# Fitting an antibody Fv to a Bifidobacterium XRE family regulator

Let's begin with the surface our antibody covers. It belongs to an XRE family transcriptional regulator from Bifidobacterium, and it is a patch of helices and loops where lysines and arginines surround a few hydrophobic side chains and some exposed backbone.

The target: MVNQESTTKQVANKIAAALEAAKRSVKWLSDQSGTPYVTLRRQLSGKASISIGQIAVYADCLRVEPMSMLPDSFIALADKEAA

The starting Fv: VH: EVQLVESGGGLVQPGGSLRLSCAASGFTFSRYDMNWVRQAPGKGLEWVGEIEPKLFDYTTHYAESVKGRFTISRDDSKNSLYLQMNSLKTEDTAVYYCARGDEVPLGDYDDNYDEAPWGQGTTVTVSS VL: DIVMTQTPLSLSVTPGQPASISCKSSQSLLDSNGIIYLNWVLQKPGQSPQRLIYEISNRDSGVPDRFSGSGSGTDFTLKISRVEAEDVGVYYCMQDNDHWTFGQGTKLEIK

In silico complex, binder last:
Amino acid sequence: MVNQESTTKQVANKIAAALEAAKRSVKWLSDQSGTPYVTLRRQLSGKASISIGQIAVYADCLRVEPMSMLPDSFIALADKEAA
Amino acid sequence: EVQLVESGGGLVQPGGSLRLSCAASGFTFSRYDMNWVRQAPGKGLEWVGEIEPKLFDYTTHYAESVKGRFTISRDDSKNSLYLQMNSLKTEDTAVYYCARGDEVPLGDYDDNYDEAPWGQGTTVTVSS
Amino acid sequence: DIVMTQTPLSLSVTPGQPASISCKSSQSLLDSNGIIYLNWVLQKPGQSPQRLIYEISNRDSGVPDRFSGSGSGTDFTLKISRVEAEDVGVYYCMQDNDHWTFGQGTKLEIK
Repeated sequence: MVNQESTTKQVANKIAAALEAAKRSVKWLSDQSGTPYVTLRRQLSGKASISIGQIAVYADCLRVEPMSMLPDSFIALADKEAA
Repeated sequence: EVQLVESGGGLVQPGGSLRLSCAASGFTFSRYDMNWVRQAPGKGLEWVGEIEPKLFDYTTHYAESVKGRFTISRDDSKNSLYLQMNSLKTEDTAVYYCARGDEVPLGDYDDNYDEAPWGQGTTVTVSS
Repeated sequence: DIVMTQTPLSLSVTPGQPASISCKSSQSLLDSNGIIYLNWVLQKPGQSPQRLIYEISNRDSGVPDRFSGSGSGTDFTLKISRVEAEDVGVYYCMQDNDHWTFGQGTKLEIK
């Protein structure tokens, strides 16, 4: 069963992995995205939600596809629609 | 078994320095915020500061009462948390506890643990 | 900093009777994910603090169901439905939204 806490943590994990791959800090992402550091820290700790708009901004800052930041449940549903 | 064990407390004169340690075991230490909390004799609990995991560049935060005098550090390879206390004052006299904070969501961990470990405390006495 | 204010600061209860402790925060603890990070911590005589309740109402492992937490926004309550001798100690509310801040503590005694 999908729940908001598990989904939030999954997105946070994907953003953290992208930061590591890009060799960038959370503070750097805060500066680039305009999201306050405290907010971003809470988002990446799973304590605060991450909006679709914020996902798009973070993906743009990290030079990755926004779809790669979405929960696996979004991806699984899209795959099932293929003929 | 999850454990936190503080050490390094003792008697020190005002203006002196002391270094506290907290040895962690039974969990993936590197994935947690770690906190220091103190309790002056006959008083309530006071948060001293925290250190964040590597994801957040080990950023530290301090209570205003200790800022500039205390430094929190960690060594993830030794599962250890430290509190360096400089320019000690008599009002720093307290039992000092380390306590585990939040787990960061990296990989396959499960943050549904119904545990919030605290150590047994180590006593710091600042007196002439 | 978020200030946490507890009432009462001291409470004396006949065994088997209920007890209630109030905690108020200086600002809303509600976060955008819908979770309020309000915890209750008990320090029994001569012991280290131990968490009883996390996220307003969730009991930690081994905490009896006579302990319950409730609240929203800025107002929170810990209730003990039937106080037992082992419940004596100092109860702290604590917020974990940013860094930690504690209430002043409520000393629970048996009369």

Every structure and outcome here is computed; nothing has been measured in an assay. Numbering runs sequentially along each chain. Binder residues carry VH or VL, and all others are the target's. Each design mutates the best so far, the incumbent, and its mutations are kept only if it takes over.

## CDR-H2 and CDR-H3 against the helices

We start with VH F56W + VH D111S, which scores below the starting design. VH Phe56, in CDR-H2, rests against Val26, Arg41 and Leu44, while VH Asp111, in CDR-H3, forms a salt bridge with Lys9. The mutant has no reliable pose, so crowding by tryptophan and a lost charge pair are only guesses.

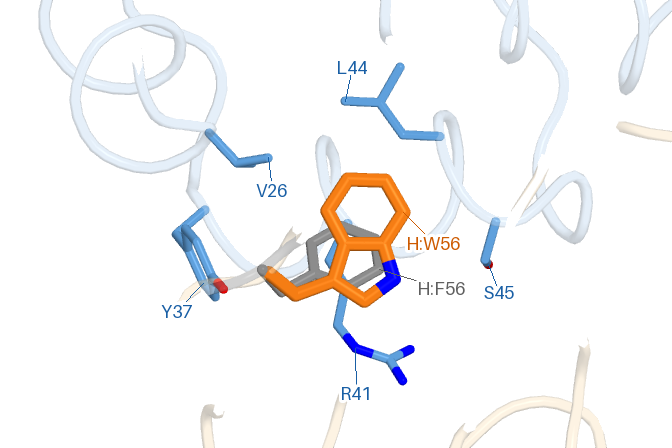
VH F56W near target Val26, Arg41 and Leu44, with the old side chain gray, the new one orange and target residues blue. Throughout, dashed lines are the polar contacts of just the one model drawn; the text follows the consensus of the predictions, so the two can differ.

Next, VH E52H + VH L106A + VH D108Y scores above the start and becomes the incumbent. VH Leu106 only grazed the target; alanine lies against Lys9 and Ser45, and its backbone hydrogen-bonds to Asn13 and the Leu44 backbone. Perhaps a smaller side chain lets CDR-H3 approach. VH Tyr108 just brushes Asn13. VH His52 still leans on Arg41, although the bond to Tyr37 and the salt bridges from VH Glu50 and VH Glu52 to Arg41 disappear. We cannot divide the credit.

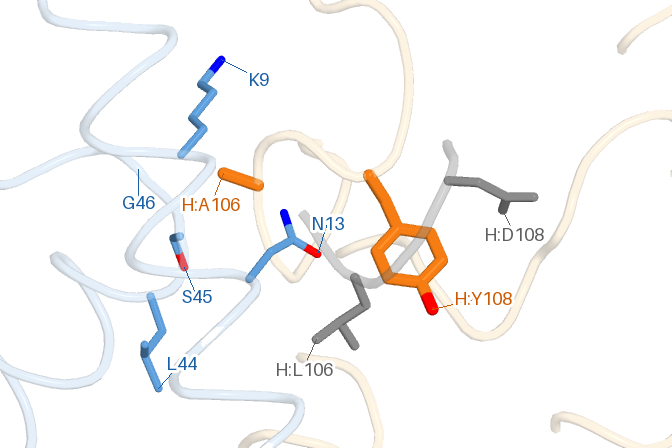
VH L106A + VH D108Y near target Lys9, Asn13, Leu44 and Ser45, with the old binder laid onto the new pose.

## The CDR3 loops, from Arg42 to Lys47

VL D96F + VL N97S is disfavored by the calculation. These CDR-L3 positions keep their backbone hydrogen bonds to Lys47 and Arg42. However, VL Asn97 made a further bond to Arg42, which the shorter serine may be unable to reach.

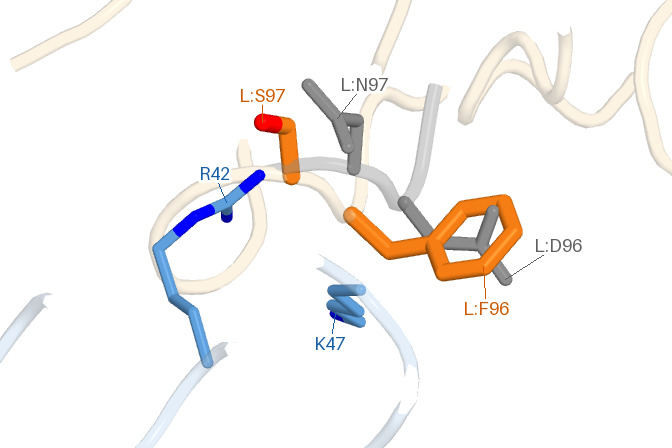
VL D96F + VL N97S beside target Arg42 and Lys47.

In CDR-H3, VH V104H + VH D111E is inferior by the score. Histidine makes fuller contact with Ser45 than valine did, but glutamate loses the Lys9 salt bridge, and VH Ala106 loses its backbone bond to Leu44. Conserving a charge need not conserve its pairing.

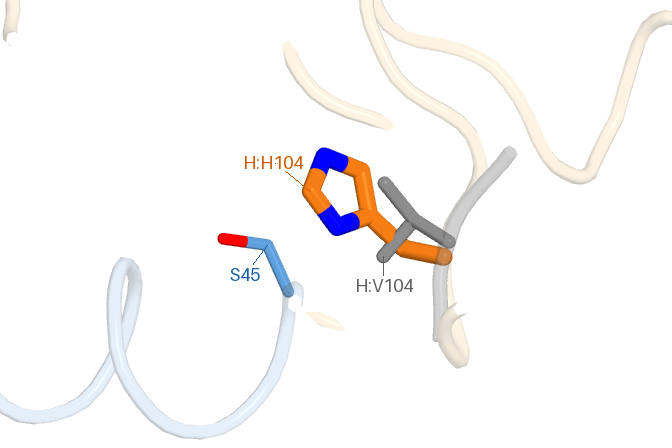
VH V104H beside target Ser45.

## CDR-L1 at Ser49, and the heavy-chain loops

VL S32N + VL N33R is expected to be a weaker binder. The hydrogen bonds from VL position 32 to Ser49 and from VL position 33 to the Gly46 backbone survive, and arginine adds packing against Lys47 and Ser49. These contacts don't explain the drop.

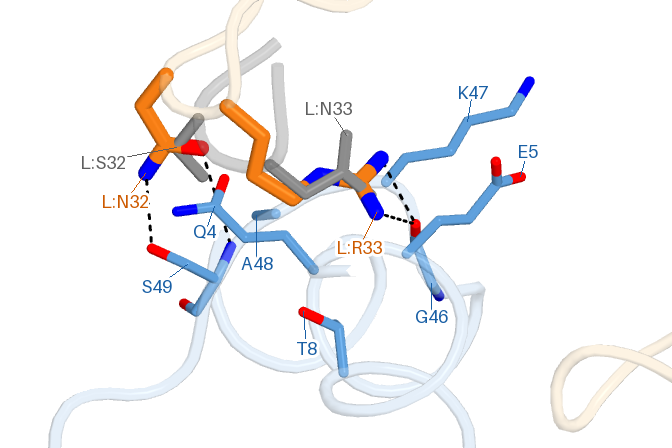
VL S32N + VL N33R near target Gly46, Lys47 and Ser49.

Now VH L55W + VH T59Q + VL N97D, which scores far below the incumbent. VH Leu55 sat against Val26, VH Thr59 skimmed Tyr37, and VL Asn97 bonded to Arg42. Tryptophan may be too bulky here, but we have no trustworthy pose to check.

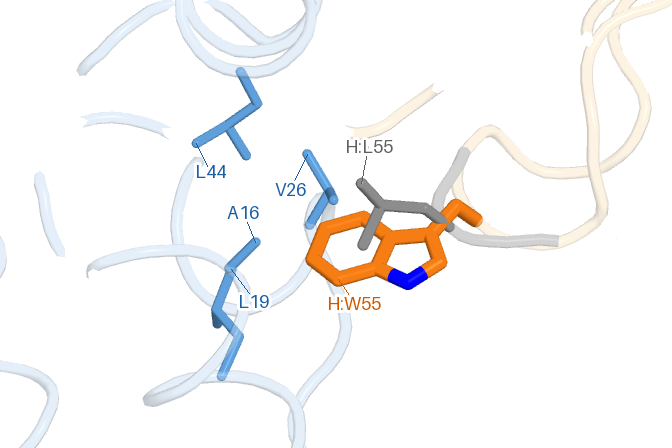
VH L55W near target Ala16, Leu19, Val26 and Leu44.

VL S32G + VL I35F is computed to be strongly unfavorable. Glycine removes the hydroxyl that could bond to Ser49, and phenylalanine adds bulk where isoleucine just reached Glu5. The new placement is uncertain, so either could be responsible.

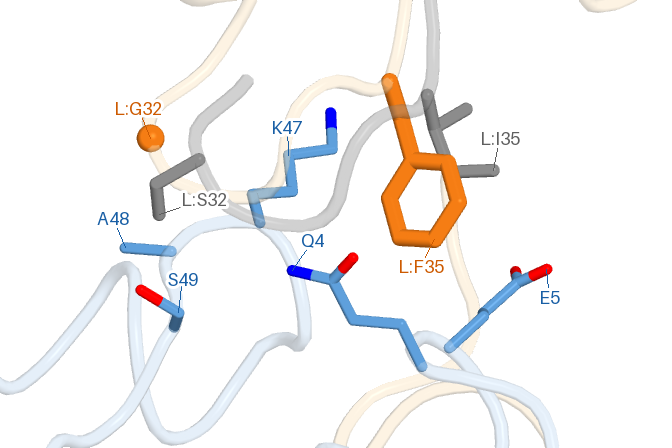
VL S32G + VL I35F near target Glu5, Lys47 and Ser49, with the variant laid onto the earlier pose.

Take VH H52Q + VH D111I + VL I35V: it scores below the incumbent. Glutamine still lies along Arg41, and valine still grazes Glu5. But isoleucine cannot form the Lys9 salt bridge, and VH Ala106 slips off Ser45. Removing an acid near Glu5 apparently doesn't compensate.

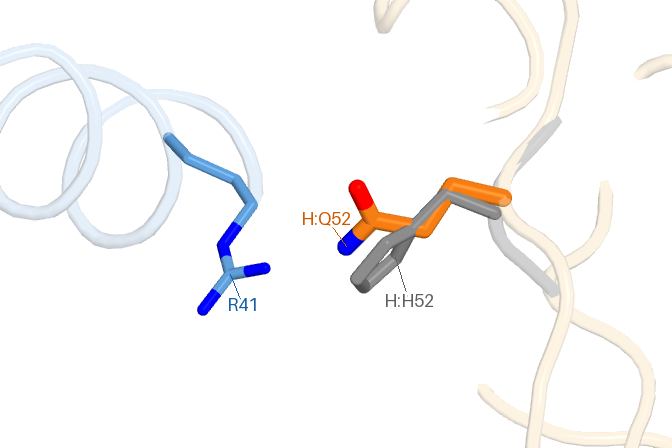
VH H52Q beside target Arg41.

The calculation strongly disfavors VH A106V + VL S32T + VL N33R. All three original residues made hydrogen bonds to target backbone. Branched valine and threonine might obstruct such close approaches, though no dependable pose emerges to tell us.

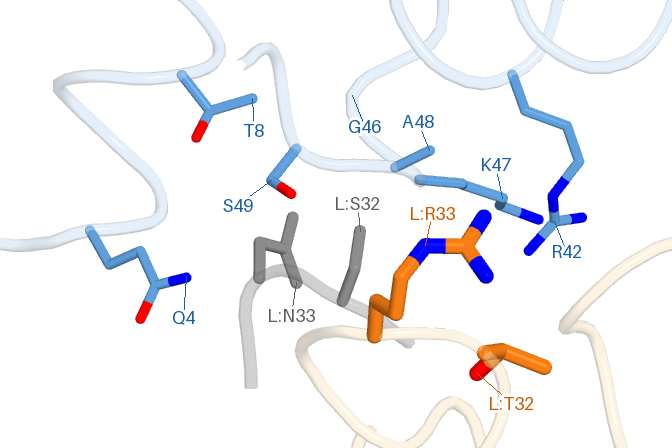
VL S32T + VL N33R near target Gly46, Lys47 and Ser49, with the variant laid onto the earlier pose.

VH F56W + VL S32W is expected to be a much weaker binder. One large indole replaces the ring between Val26, Arg41 and Leu44, and another replaces the small partner of Ser49. The complex cannot be placed with confidence; overcrowding is plausible.

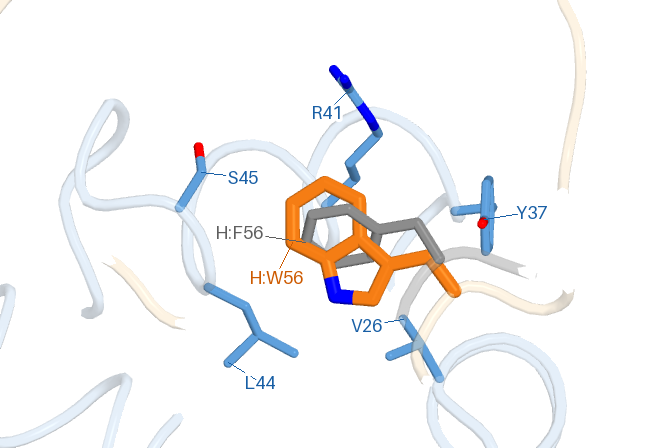
VH F56W among target Val26, Tyr37, Arg41 and Leu44.

With VH G107L + VL S32H, the design is far inferior by the score. Leucine, like glycine, only brushes Lys9 and Asn13. Histidine trades the Ser49 hydrogen bonds for packing against Ala48 and Ser49 and a backbone bond to Gln4, while VL Asn97 loses a bond to Arg42. Those losses may matter, as may glycine's flexibility.

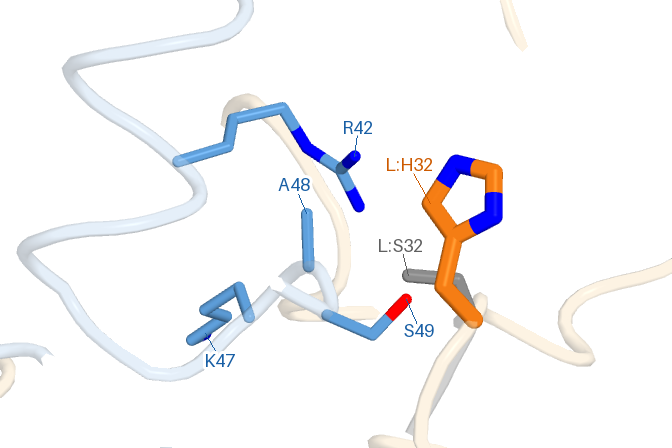
VL S32H near target Lys47, Ala48 and Ser49.

## Within the heavy-chain loops, and around Arg41

VH P53A + VH E103P is favored by the calculation and becomes the incumbent. Neither position holds a steady contact, before or after. Yet the pose shifts: VH Arg31, in CDR-H1, gains a salt bridge with Glu20, while VH Ala106 gives up its bond to Asn13. Proline restricts the backbone, so removing one from CDR-H2 and adding one to CDR-H3 may reshape the loops.

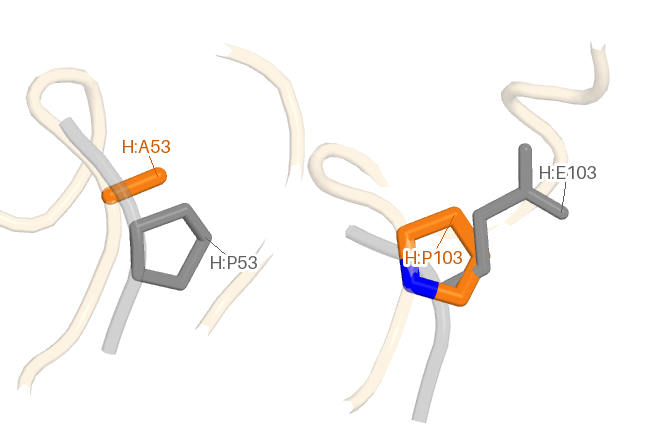
VH P53A + VH E103P, with no target residue close enough to draw.

From there, VH H52Q + VL N97V scores far below the incumbent. VH His52 now both hydrogen-bonds to Arg41 and rests against it, whereas glutamine hardly reaches it. Valine loses the backbone bond to Arg42, the pose moves, and VH Asp57 loses its bond to Tyr37. Even backbone contacts can vanish when side chains change.

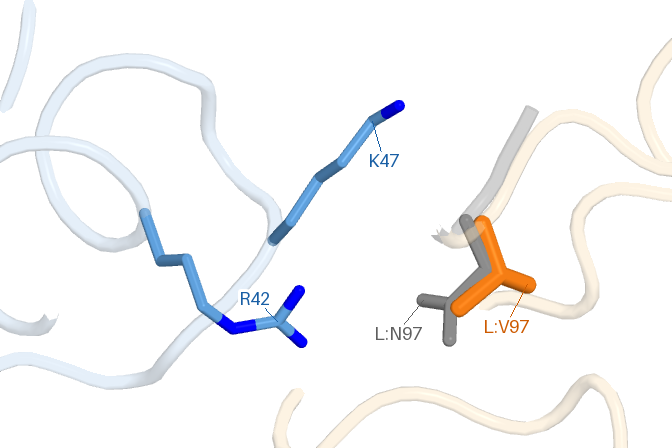
VL N97V beside target Arg42 and Lys47.

VH H52V + VH L55I is computed to be highly unfavorable. Valine's side chain cannot hydrogen-bond to Arg41, and isoleucine changes the shape offered to Val26. With the pose unresolved, both remain possible causes.

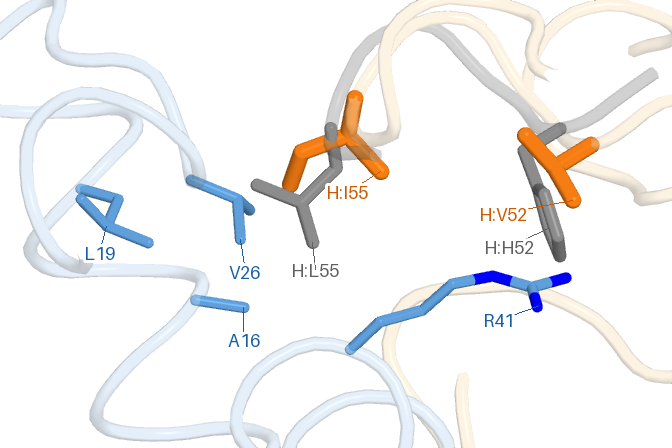
VH H52V + VH L55I near target Ala16, Leu19, Val26 and Arg41.

## The patch around target Val26 and Tyr37

VH D57Y + VL Y37M is inferior by the score. The new tyrosine bonds to Ser25 and the backbone of Val26 and Lys27, and CDR-L1 gains contacts too. Against that, hydrogen bonds to target Tyr37 go, as does the Glu20 salt bridge, and methionine lacks the bond VL Tyr37 made to the Gly46 backbone. The new contacts seem not to repay the old.

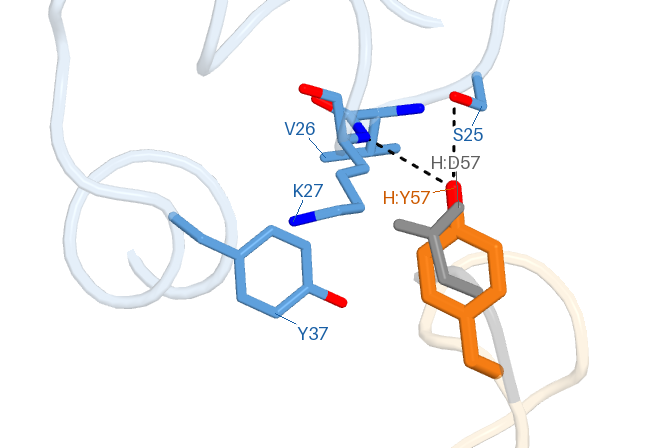
VH D57Y near target Ser25, Val26, Lys27 and Tyr37.

The calculation disfavors VH R31S + VH F56M. Serine drops the Glu20 salt bridge. Methionine stays against Val26 and Arg41 but leans on Tyr37 in place of Leu44. VH Leu55 reaches Ala16 and VL Asp31 pairs with Arg42, apparently without making up the difference.

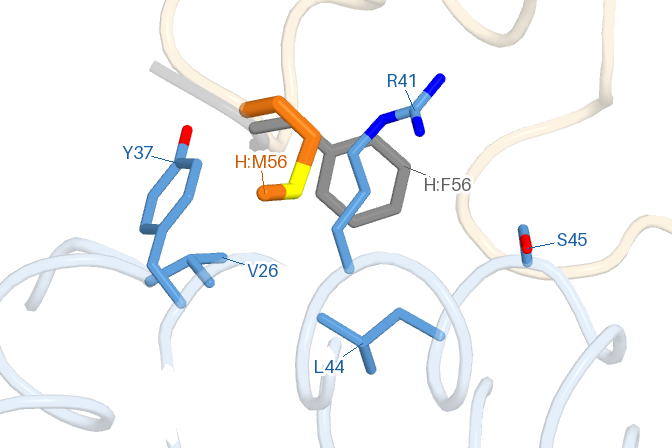
VH F56M among target Val26, Tyr37, Arg41 and Leu44.

VH F56Y + VH A106G is expected to be a far weaker binder. Tyrosine keeps phenylalanine's contacts and adds a bond to the Ser45 backbone. Glycine bonds to Asn13 but loses alanine's Leu44 bond and Ser45 packing. The pose shifts, gaining some packing and breaking the Glu20 salt bridge. Glycine may loosen CDR-H3, or the added hydroxyl may displace it.

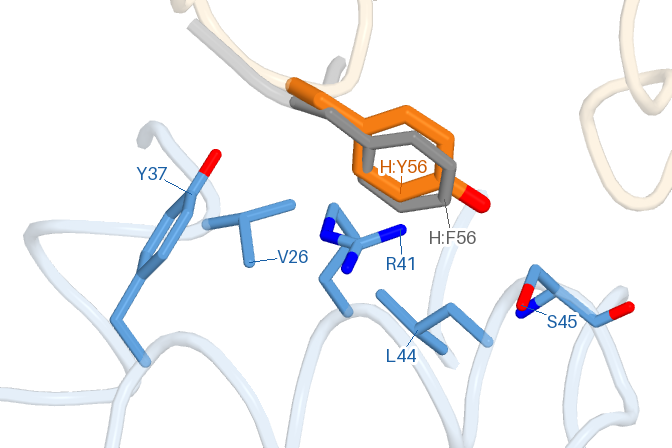
VH F56Y near target Val26, Arg41, Leu44 and Ser45.

## The whole interface

Our best design carries VH E52H + VH P53A + VH E103P + VH L106A + VH D108Y, with VL unchanged. It scores far above the start, and its predicted interface is moderately confident.

Its sequence: VH: EVQLVESGGGLVQPGGSLRLSCAASGFTFSRYDMNWVRQAPGKGLEWVGEIHAKLFDYTTHYAESVKGRFTISRDDSKNSLYLQMNSLKTEDTAVYYCARGDPVPAGYYDDNYDEAPWGQGTTVTVSS VL: DIVMTQTPLSLSVTPGQPASISCKSSQSLLDSNGIIYLNWVLQKPGQSPQRLIYEISNRDSGVPDRFSGSGSGTDFTLKISRVEAEDVGVYYCMQDNDHWTFGQGTKLEIK

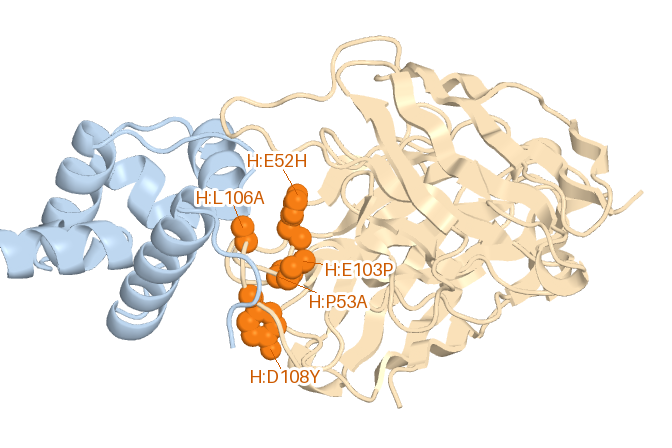
The final complex, with the target pale blue, the binder pale orange and the side chains that differ from the start as orange spheres.

So what does this target want? Mutations always came in groups, so advice on any one position is an inference.

At the center, the predictions favor moderately sized hydrophobic residues: VH Leu55 on Val26, and VH Phe56 between Val26, Arg41 and Leu44. Beside them sit hydrogen-bonding side chains, VH His52 for Arg41 and VH Asp57 for Tyr37. In CDR-H3, VH Pro105 covers Asn13 and Ala16, and a small VH Ala106 meets Leu44 backbone to backbone. VH Ala53 and VH Pro103 are favored together, perhaps for loop shape.

Around that center, the predictions favor complementary charges: VH Asp102 and VL Asp96 for Lys47, VL Glu55 for Lys9, and VH Arg31 for Glu20. They also favor keeping the polar VL Ser32, VL Asn33, VL Tyr37 and VL Asn97, which hydrogen-bond along the stretch from Arg42 to Ser49.

The calculations argue against tryptophan at VH 55 or 56, valine or glycine at VH 106, and replacing VH His52, VH Asp111 or VL Ser32. Above all, they argue against adding contacts at the expense of the hydrogen bonds and salt bridges this final interface holds.